Mutating a nanobody against a GFA family protein

The target is a GFA family protein from Gammaproteobacteria.

Target sequence: MYQGSCLCGQIRYQLIAPIRASHCHCRMCQKQHGAAFATYVSVQLSDFQLLSGEDLLVQFQSSPGIYRGFCHCCGSSLFWRDSSSDEIAAALASFDTPYVPEQIPDIYSQSHALWCPAAQQDRSS

Starting nanobody, numbered sequentially along the chain: EVQLVESGGGLVQPGGSLRLSCTASGMISKYNTMGWYRQAPGNQRELAATINSGGNTFYADSVKGRFTISRDKNTVYLQMNSLKPEDTAVYYCHLYEFTEDGFLVSYWGQGTQVTVSS

In silico complex, binder last:
């Protein structure tokens, strides 16, 4: 069981049974997260549970049937949701419980942020 | 539209027990969570316990081991044992669901008063 929250801590959730994770390099993820990419962990929707703070949750429809949940108070991006799927993707960076997926493939790599090319390289000090 | 009807509140002595129930009426999606929040005078509303349609539960630390949440379809129950004066609050039934369009919506009951005093 894993728990996560927004930066201000008011929105809290829990989830179980992670299915997959990915690093998404698409431009929408870059803009949504203010970051070079976003890391998501997907679970069945029945394995996701919002615990508090739903009155602060904003759900932005970024394209037909796609909702991106974030906190109105602090701005933290928390999840990505496709209405055609029985799954929800939680932002791994919002987890409070330590979790390291066995594999985190990159998706939409052709759109990667040019300022962060070394994220895939092992560098000695 | 979903409506929530609570019952079971009241006055009880410290160490006593109460059982709250809440029934959700209307059409509810298969991905939903029901639970109980509480609000004491002058405080923010806080989570007590939740249970989702898959039977997964969560308890706030302040009630863990004393409260038990359970569910039969669209009716949720909160068994409250070993009640303390600090448990005095209005208890609100809550339901949220993911609609078929994928949007999360939530509903609140009108609340039921629980008072624990000698």
């Amino acid at each position: 069981m894993y728990q996560g929250s927004c930066l201000c801590g008011q929105i809290r959730y829990q989830l179980i049974a992670p299915i997959r994770a990915s690093h998404c390099h698409c431009r929408m993820c870059q803009k949504q997260h203010g970051a070079a990419f976003a890391t998501y962990v997907s679970v069945q929707l029945s394995d996701f549970q919002l615990l508090s703070g739903e009155d602060l949750l904003v759900q932005f429809q970024s394209s037909p049937g796609i909702y991106r949940g974030f906190c109105h108070c602090c701005g933290s991006s928390l999840f990505w949701r496709d209405s055609s799927s029985d799954e929800i993707a939680a932002a791994l960076a919002s987890f409070d419980t330590p979790y390291v997926p066995e594999q985190i493939p990159d998706i939409y790599s052709q759109s990667h942020a040019l300022w962060c090319p070394a994220a895939q390289q092992d560098r000695s000090s | 539209e979903v409506q929530l009807v609570e019952s079971g509140g009241g006055l009880v002595q410290p160490g006593g027990s109460l059982r709250l129930s809440c029934t959700a009426s209307g059409m509810i999606s298969k991905y939903n969570t029901m639970g109980w929040y509480r609000q004491a005078p002058g405080n923010q509303r806080e989570l007590a316990a939740t249970i989702n349609s898959g039977g997964n539960t969560f308890y706030a630390d302040s009630v863990k081991g004393r409260f038990t949440i359970s569910r039969d379809k669209n009716t949720v129950y909160l068994q409250m044992n070993s009640l303390k004066p600090e448990d005095t609050a209005v208890y609100y039934c809550h339901l949220y669901e993911f609609t078929e369009d994928g949007f999360l919506v939530s509903y609140w009951g009108q609340g039921t008063q629980v008072t624990v005093s000698s």

All structures and binding outcomes described here come from computation, and none has been measured.

The first mutant changes Y to V at position 31, in the binder's CDR1, and predicted binding stays about the same. Y31 rests against the target's L45, S46 and D86 and hydrogen bonds to D86. Valine keeps the contact with L45 and S46 but loses D86, while the binder's F98 picks up the target's R81. The bond to D86 therefore seems dispensable, or at least easily offset. The starting design remains the running best.

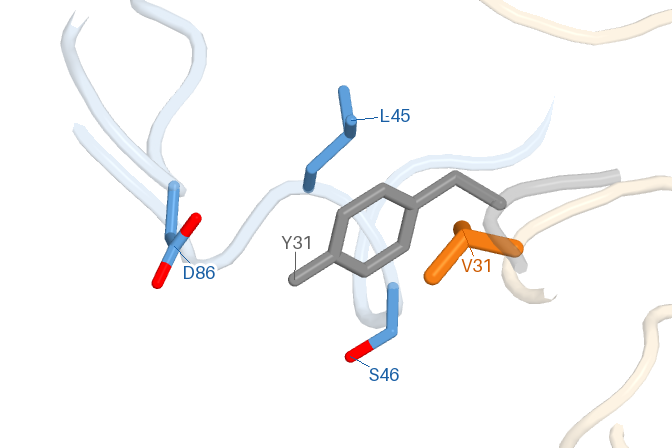
Y to V at position 31 beside L45, S46 and D86, with the old side chain in gray, the new one in orange and target residues in blue. Throughout, dashed lines are the polar contacts of just the one model drawn; a bond that most other predictions lack is treated as absent in the text.

Changing N to E at position 56, in CDR2, also makes no appreciable difference to the prediction. N56 only brushes the target's I16, S46, D47 and Q49. Glutamate lies against I16, its backbone hydrogen bonds to Q49, and the binder's F98 again reaches the target's R81. These extra contacts bring no clear advantage, and the mutation is set aside.

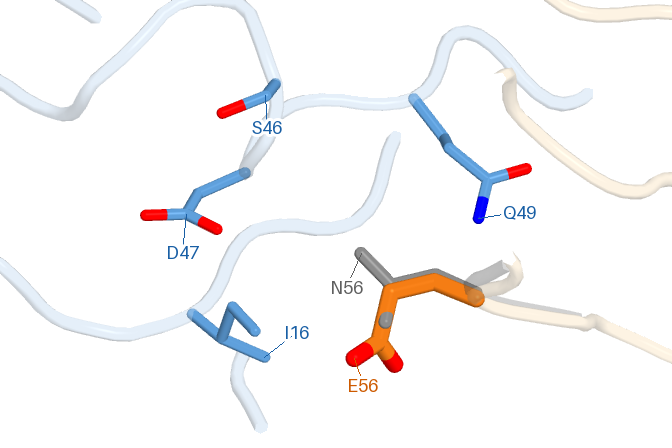
N to E at position 56, with the target's I16, S46, D47 and Q49.

The next mutant replaces T with Y at position 50, in CDR2, and gives a large predicted loss. T50 hydrogen bonds to the target's Q49, whereas the tyrosine mutant has no reliable bound arrangement to inspect. A plausible reading is that the aromatic ring is too bulky for a space that suits threonine. T50 stays.

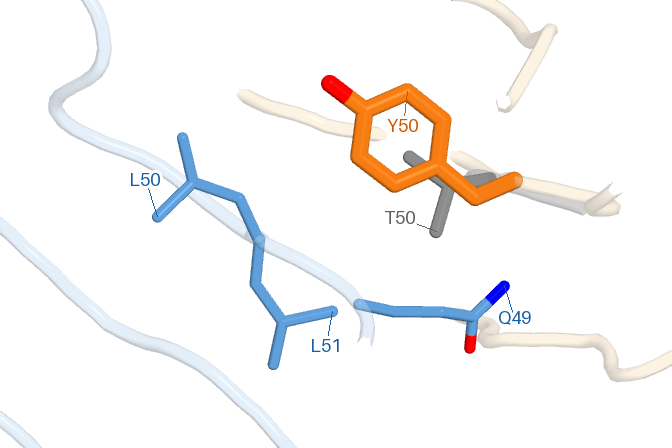
T to Y at position 50, with the target's Q49, L50 and L51.

S to D at position 106, in CDR3, brings a large predicted loss as well. The serine makes only a glancing contact with the target's E54, and with aspartate the complex cannot be modelled with confidence. Placing one carboxylate beside another probably causes repulsion, so even a lightly engaged position can be sensitive to charge. The mutation is dropped.

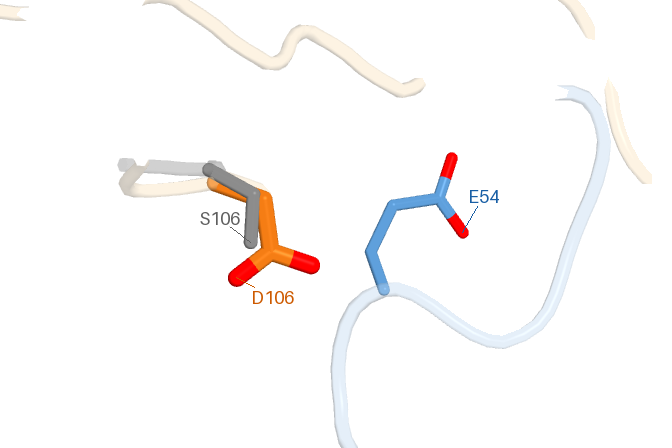
S to D at position 106, with the target's E54.

With I to A at position 51, in CDR2, the prediction holds steady. Both side chains leave this position only grazing the target's Q49. Removing most of the isoleucine thus appears to take nothing useful from the interface, and the running best is unchanged.

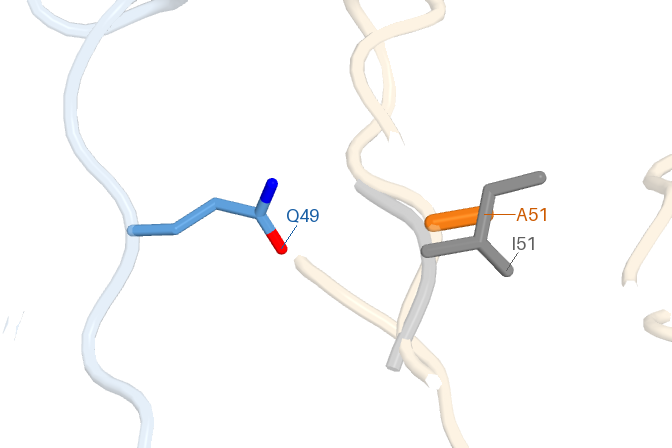
I to A at position 51, with the target's Q49.

Mutating Y to L at position 96, in CDR3, results in a predicted loss. Y96 both lies against the target's L50 and hydrogen bonds to its backbone. Leucine touches L50 and E54 but has no hydroxyl for that bond. Nearby packing loosens too, between the binder's H94 and the target's E54, and between the binder's L104 and the target's L50 and L57. Either the missing bond or the altered shape could be responsible, and Y96 is retained.

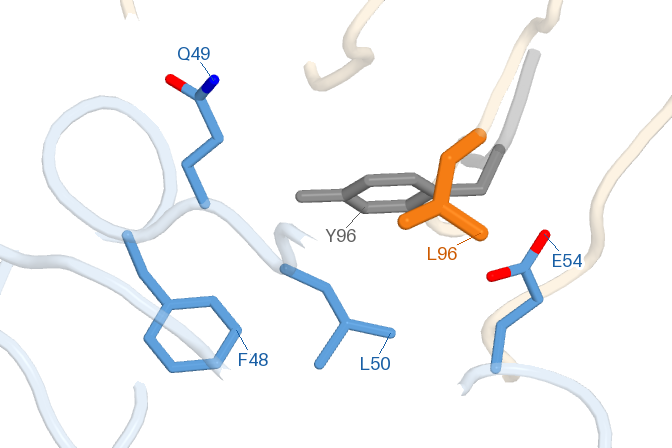
Y to L at position 96, with the target's F48, Q49, L50 and E54.

A mutant with K changed to G at position 30, in CDR1, shows a large predicted loss. K30 scarcely reaches the target's D86, and the glycine version yields no trustworthy placement on the target. So faint a contact does not explain the result. Lysine may offer a longer-range attraction to D86, or glycine may make the loop too flexible. The starting design is still the running best.

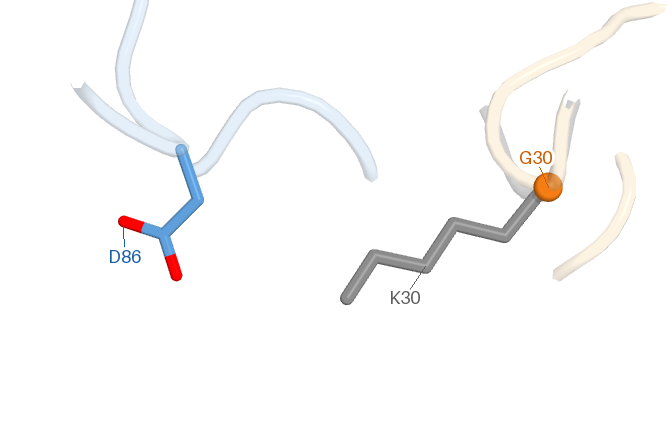
K to G at position 30, with the target's D86.

F to R at position 103, in CDR3, produces a large predicted gain. F103 sits against the target's Q59 and Y67, and arginine keeps only the contact with Y67. Elsewhere, hydrogen bonds appear from the binder's D101 to the target's Y67 and from the binder's S106 to the target's E54, although the binder's L104 leaves the target's L57.

Arginine can lay its long chain and charged end against an aromatic ring while remaining comfortable in water. The benefit may come from this, together with the loop settling so that neighboring residues can form bonds. This mutant becomes the running best, and R103 is carried forward.

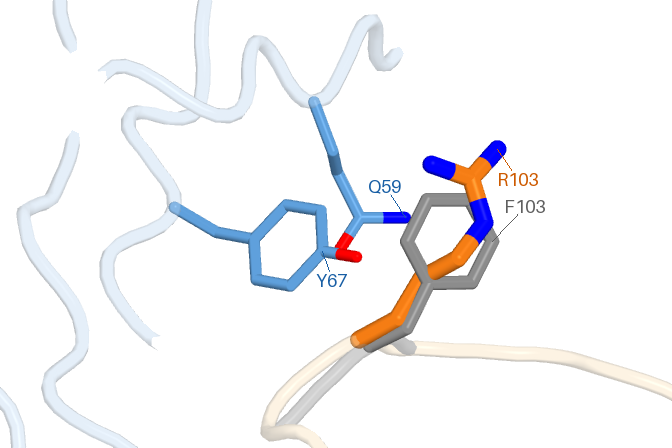
F to R at position 103, with the target's Q59 and Y67.

On this new background, Y to E at position 96 leaves predicted binding roughly level. The tyrosine's packing and backbone hydrogen bond at the target's L50 give way to a salt bridge with the target's R81, and the nanobody docks differently. The similar outcome therefore reflects another arrangement and does not show that glutamate can do the tyrosine's job. The running best keeps Y96.

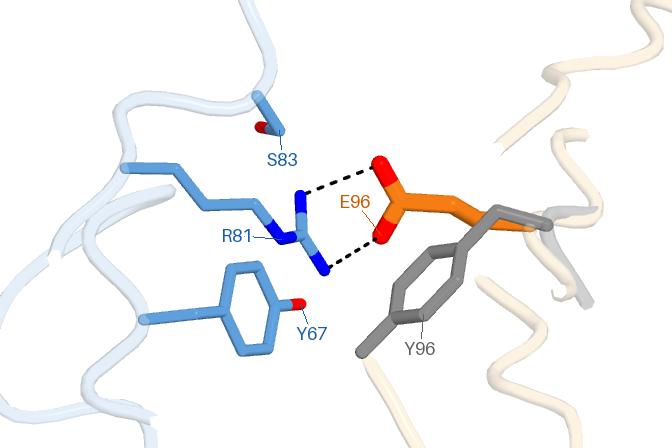
Y to E at position 96, with the old binder laid onto the new pose and the target's Y67, R81 and S83 drawn.

A large predicted loss follows the change of L to S at position 104, in CDR3. L104 presses its side chain against the target's L50 while its backbone hydrogen bonds to the target's Q59. No dependable complex emerges for the mutant. Serine could in principle make the same backbone bond, so the likelier cause is the removal of a hydrophobic side chain that holds the loop in place. L104 stays.

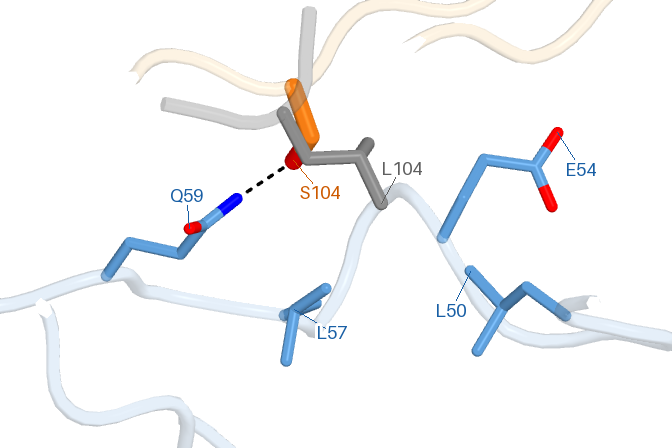
L to S at position 104, with the target's L50, E54, L57 and Q59.

Y to F at position 96 gives a predicted loss. Phenylalanine still covers the target's L50 and also touches Q49, but the hydrogen bond to the L50 backbone is gone. A bond from the binder's N56 to the target's S46 backbone disappears too. Because the mutation removes only a hydroxyl, it suggests that this group matters in the original docking arrangement, which also fits the result with leucine. The mutant is discarded.

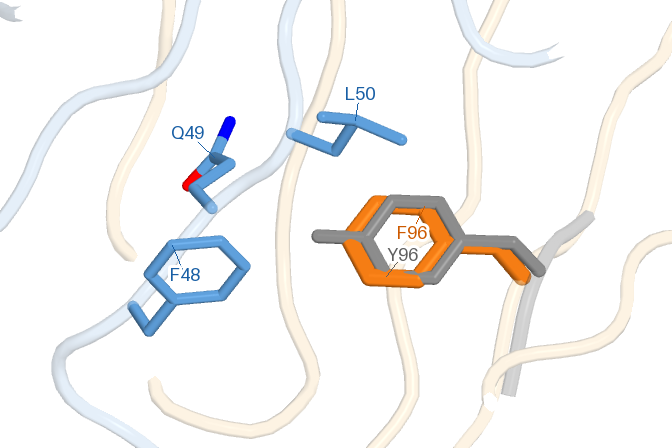
Y to F at position 96, with the target's F48, Q49 and L50.

Replacing I with L at position 51 yields neither a predicted gain nor a loss. The position again has only marginal contact with the target's Q49. Together with the alanine mutant, this suggests that the side chain has little role in recognition. The running best retains isoleucine.

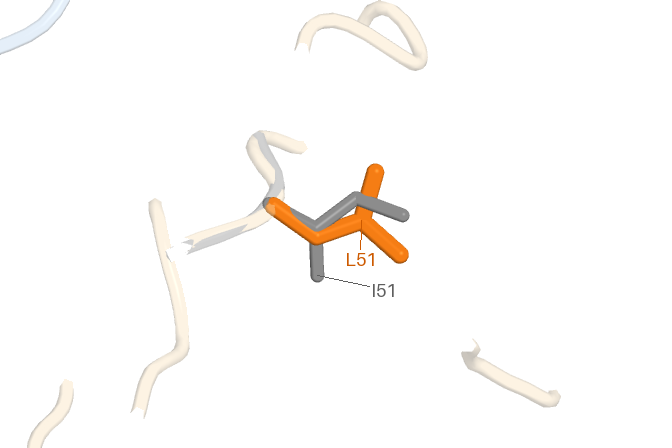
I to L at position 51, with no target residue close enough to be drawn.

For L to T at position 104, the outcome is a predicted loss. Threonine hydrogen bonds to the target's Q59 but gives up the leucine's packing against L50. The binder's D101 and R103 both let go of the target's Y67, and its F98 leaves the target's I88, while its N52 gains a bond to the target's F48 backbone. As with serine, a small polar residue seems a poor substitute for the hydrophobic anchor, and here the disturbance spreads along CDR3. The mutation is not kept.

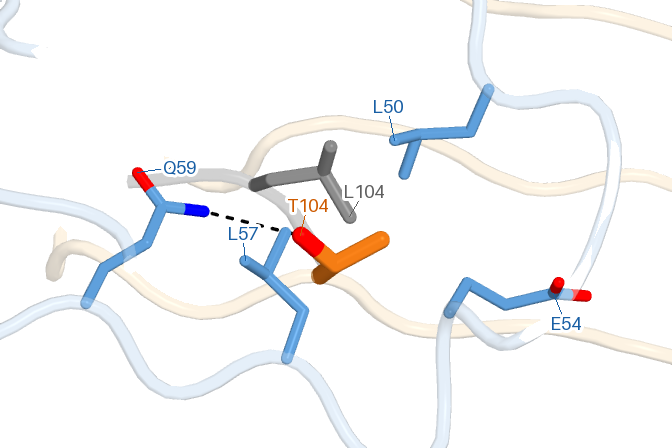
L to T at position 104, with the target's L50, E54, L57 and Q59.

T to N at position 33, in CDR1, delivers a predicted gain. T33 simply rests against the target's Q49, whereas asparagine hydrogen bonds to it. The binder's T50 loses its own bond to Q49, and its S106 loses the bond to the target's E54. Amides can both donate and accept hydrogen bonds, so N33 may be a better placed partner for the glutamine, though the contacts alone do not show why the exchange pays. N33 joins R103 in the running best.

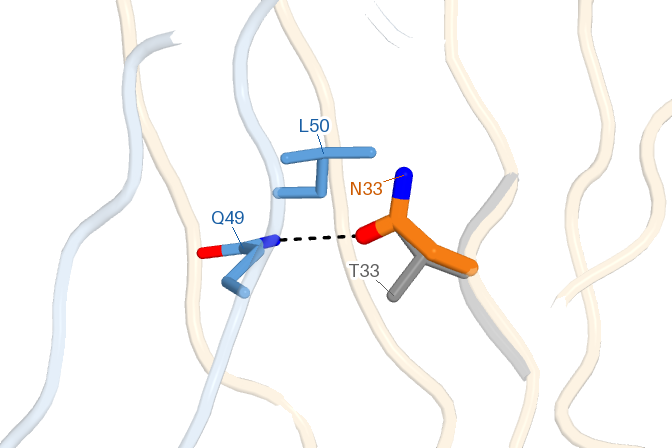
T to N at position 33, with the target's Q49 and L50.

The prediction is essentially unmoved by H to L at position 94, at the base of CDR3. H94 touches and hydrogen bonds to the target's E54. Leucine keeps the touch without the bond, and the binder's L104 regains contact with the target's L57. Added hydrophobic packing may balance the lost polar interaction. H94 remains in the running best.

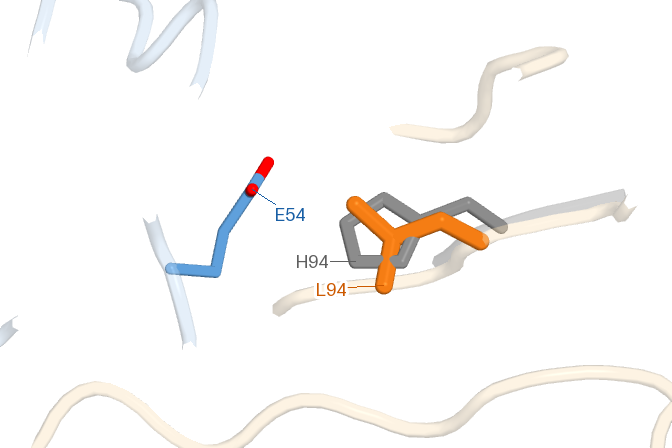
H to L at position 94, with the target's E54.

Exchanging N for D at position 52, in CDR2, leads to a large predicted loss. N52 hydrogen bonds to the backbone of the target's S46, but aspartate makes only slight contact with S46 and Q49. The two side chains are almost the same size, which points to chemistry as the cause. Aspartate cannot donate a hydrogen bond to a backbone carbonyl, and it brings a negative charge near the stretch containing the target's D47. N52 is retained.

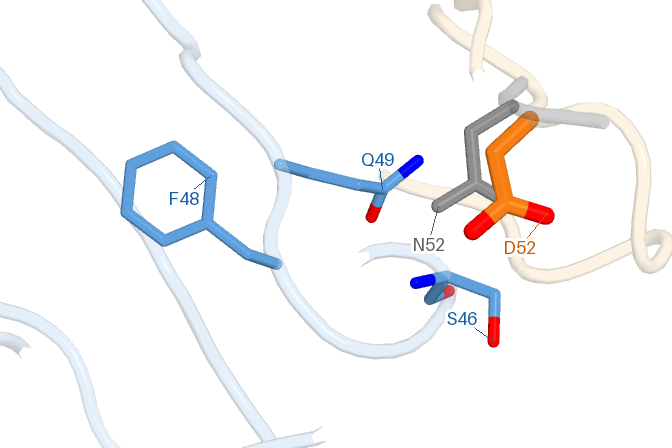
N to D at position 52, with the target's S46, F48 and Q49.

S to G at position 106 gives a predicted gain. In the running best, the serine is only just in contact with the target's E54, while glycine hydrogen bonds to E54 through its backbone. The binder's L104 now packs against E54, and H94 stops doing so but keeps its hydrogen bond. Removing the side chain probably lets the backbone approach the carboxylate, consistent with the poor result for the larger, negatively charged aspartate. This mutant becomes the running best.

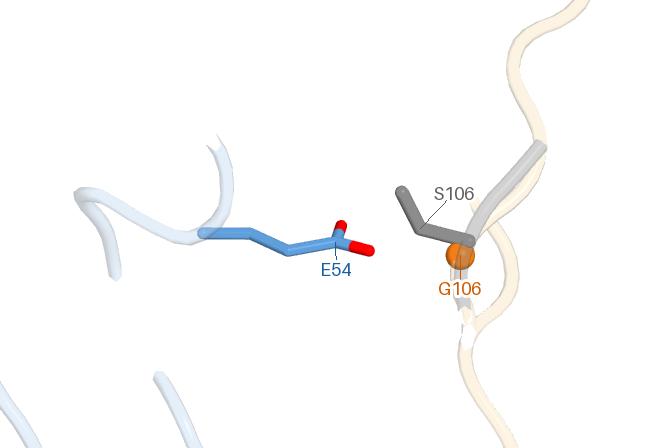
S to G at position 106, with the target's E54.

The best design overall combines T to N at position 33, F to R at position 103 and S to G at position 106. It shows a large predicted gain over the start, and its interface is modelled with confidence.

Final sequence: EVQLVESGGGLVQPGGSLRLSCTASGMISKYNNMGWYRQAPGNQRELAATINSGGNTFYADSVKGRFTISRDKNTVYLQMNSLKPEDTAVYYCHLYEFTEDGRLVGYWGQGTQVTVSS

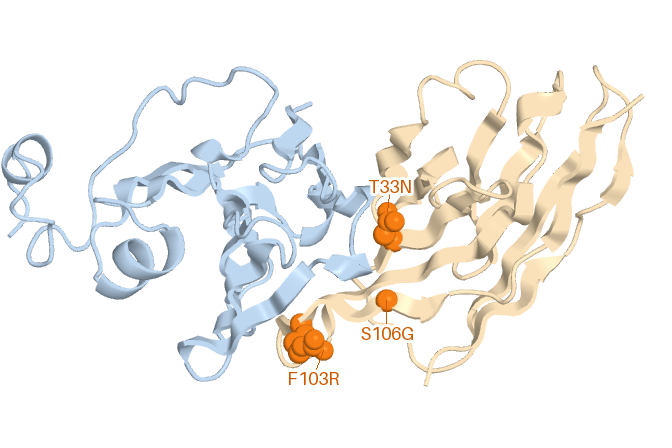
The whole final complex, with the target in pale blue, the binder in pale orange and the side chains that differ from the start as orange spheres.

Against this target, the predictions favor a binder that combines hydrogen bonds with hydrophobic packing along the target's L45 to L51. The preferred binder residues are asparagine at 33 to meet the target's Q49, asparagine at 52 to bond to its S46 backbone, and tyrosine at 96 and leucine at 104 to cover its L50, with the tyrosine also bonding to the backbone. Arginine at 103 suits the target's Y67, and glycine at 106 suits its E54. The binder's Y37, L47, F58 and F98 also hold this stretch in the model, though their importance is untested.

The binder's positions 31, 51, 56 and 94 tolerate the substitutions tried. The predictions argue against a bulky ring at 50, glycine in place of K30, aspartate at 52 or 106, small polar residues at 104, and purely hydrophobic replacements for Y96.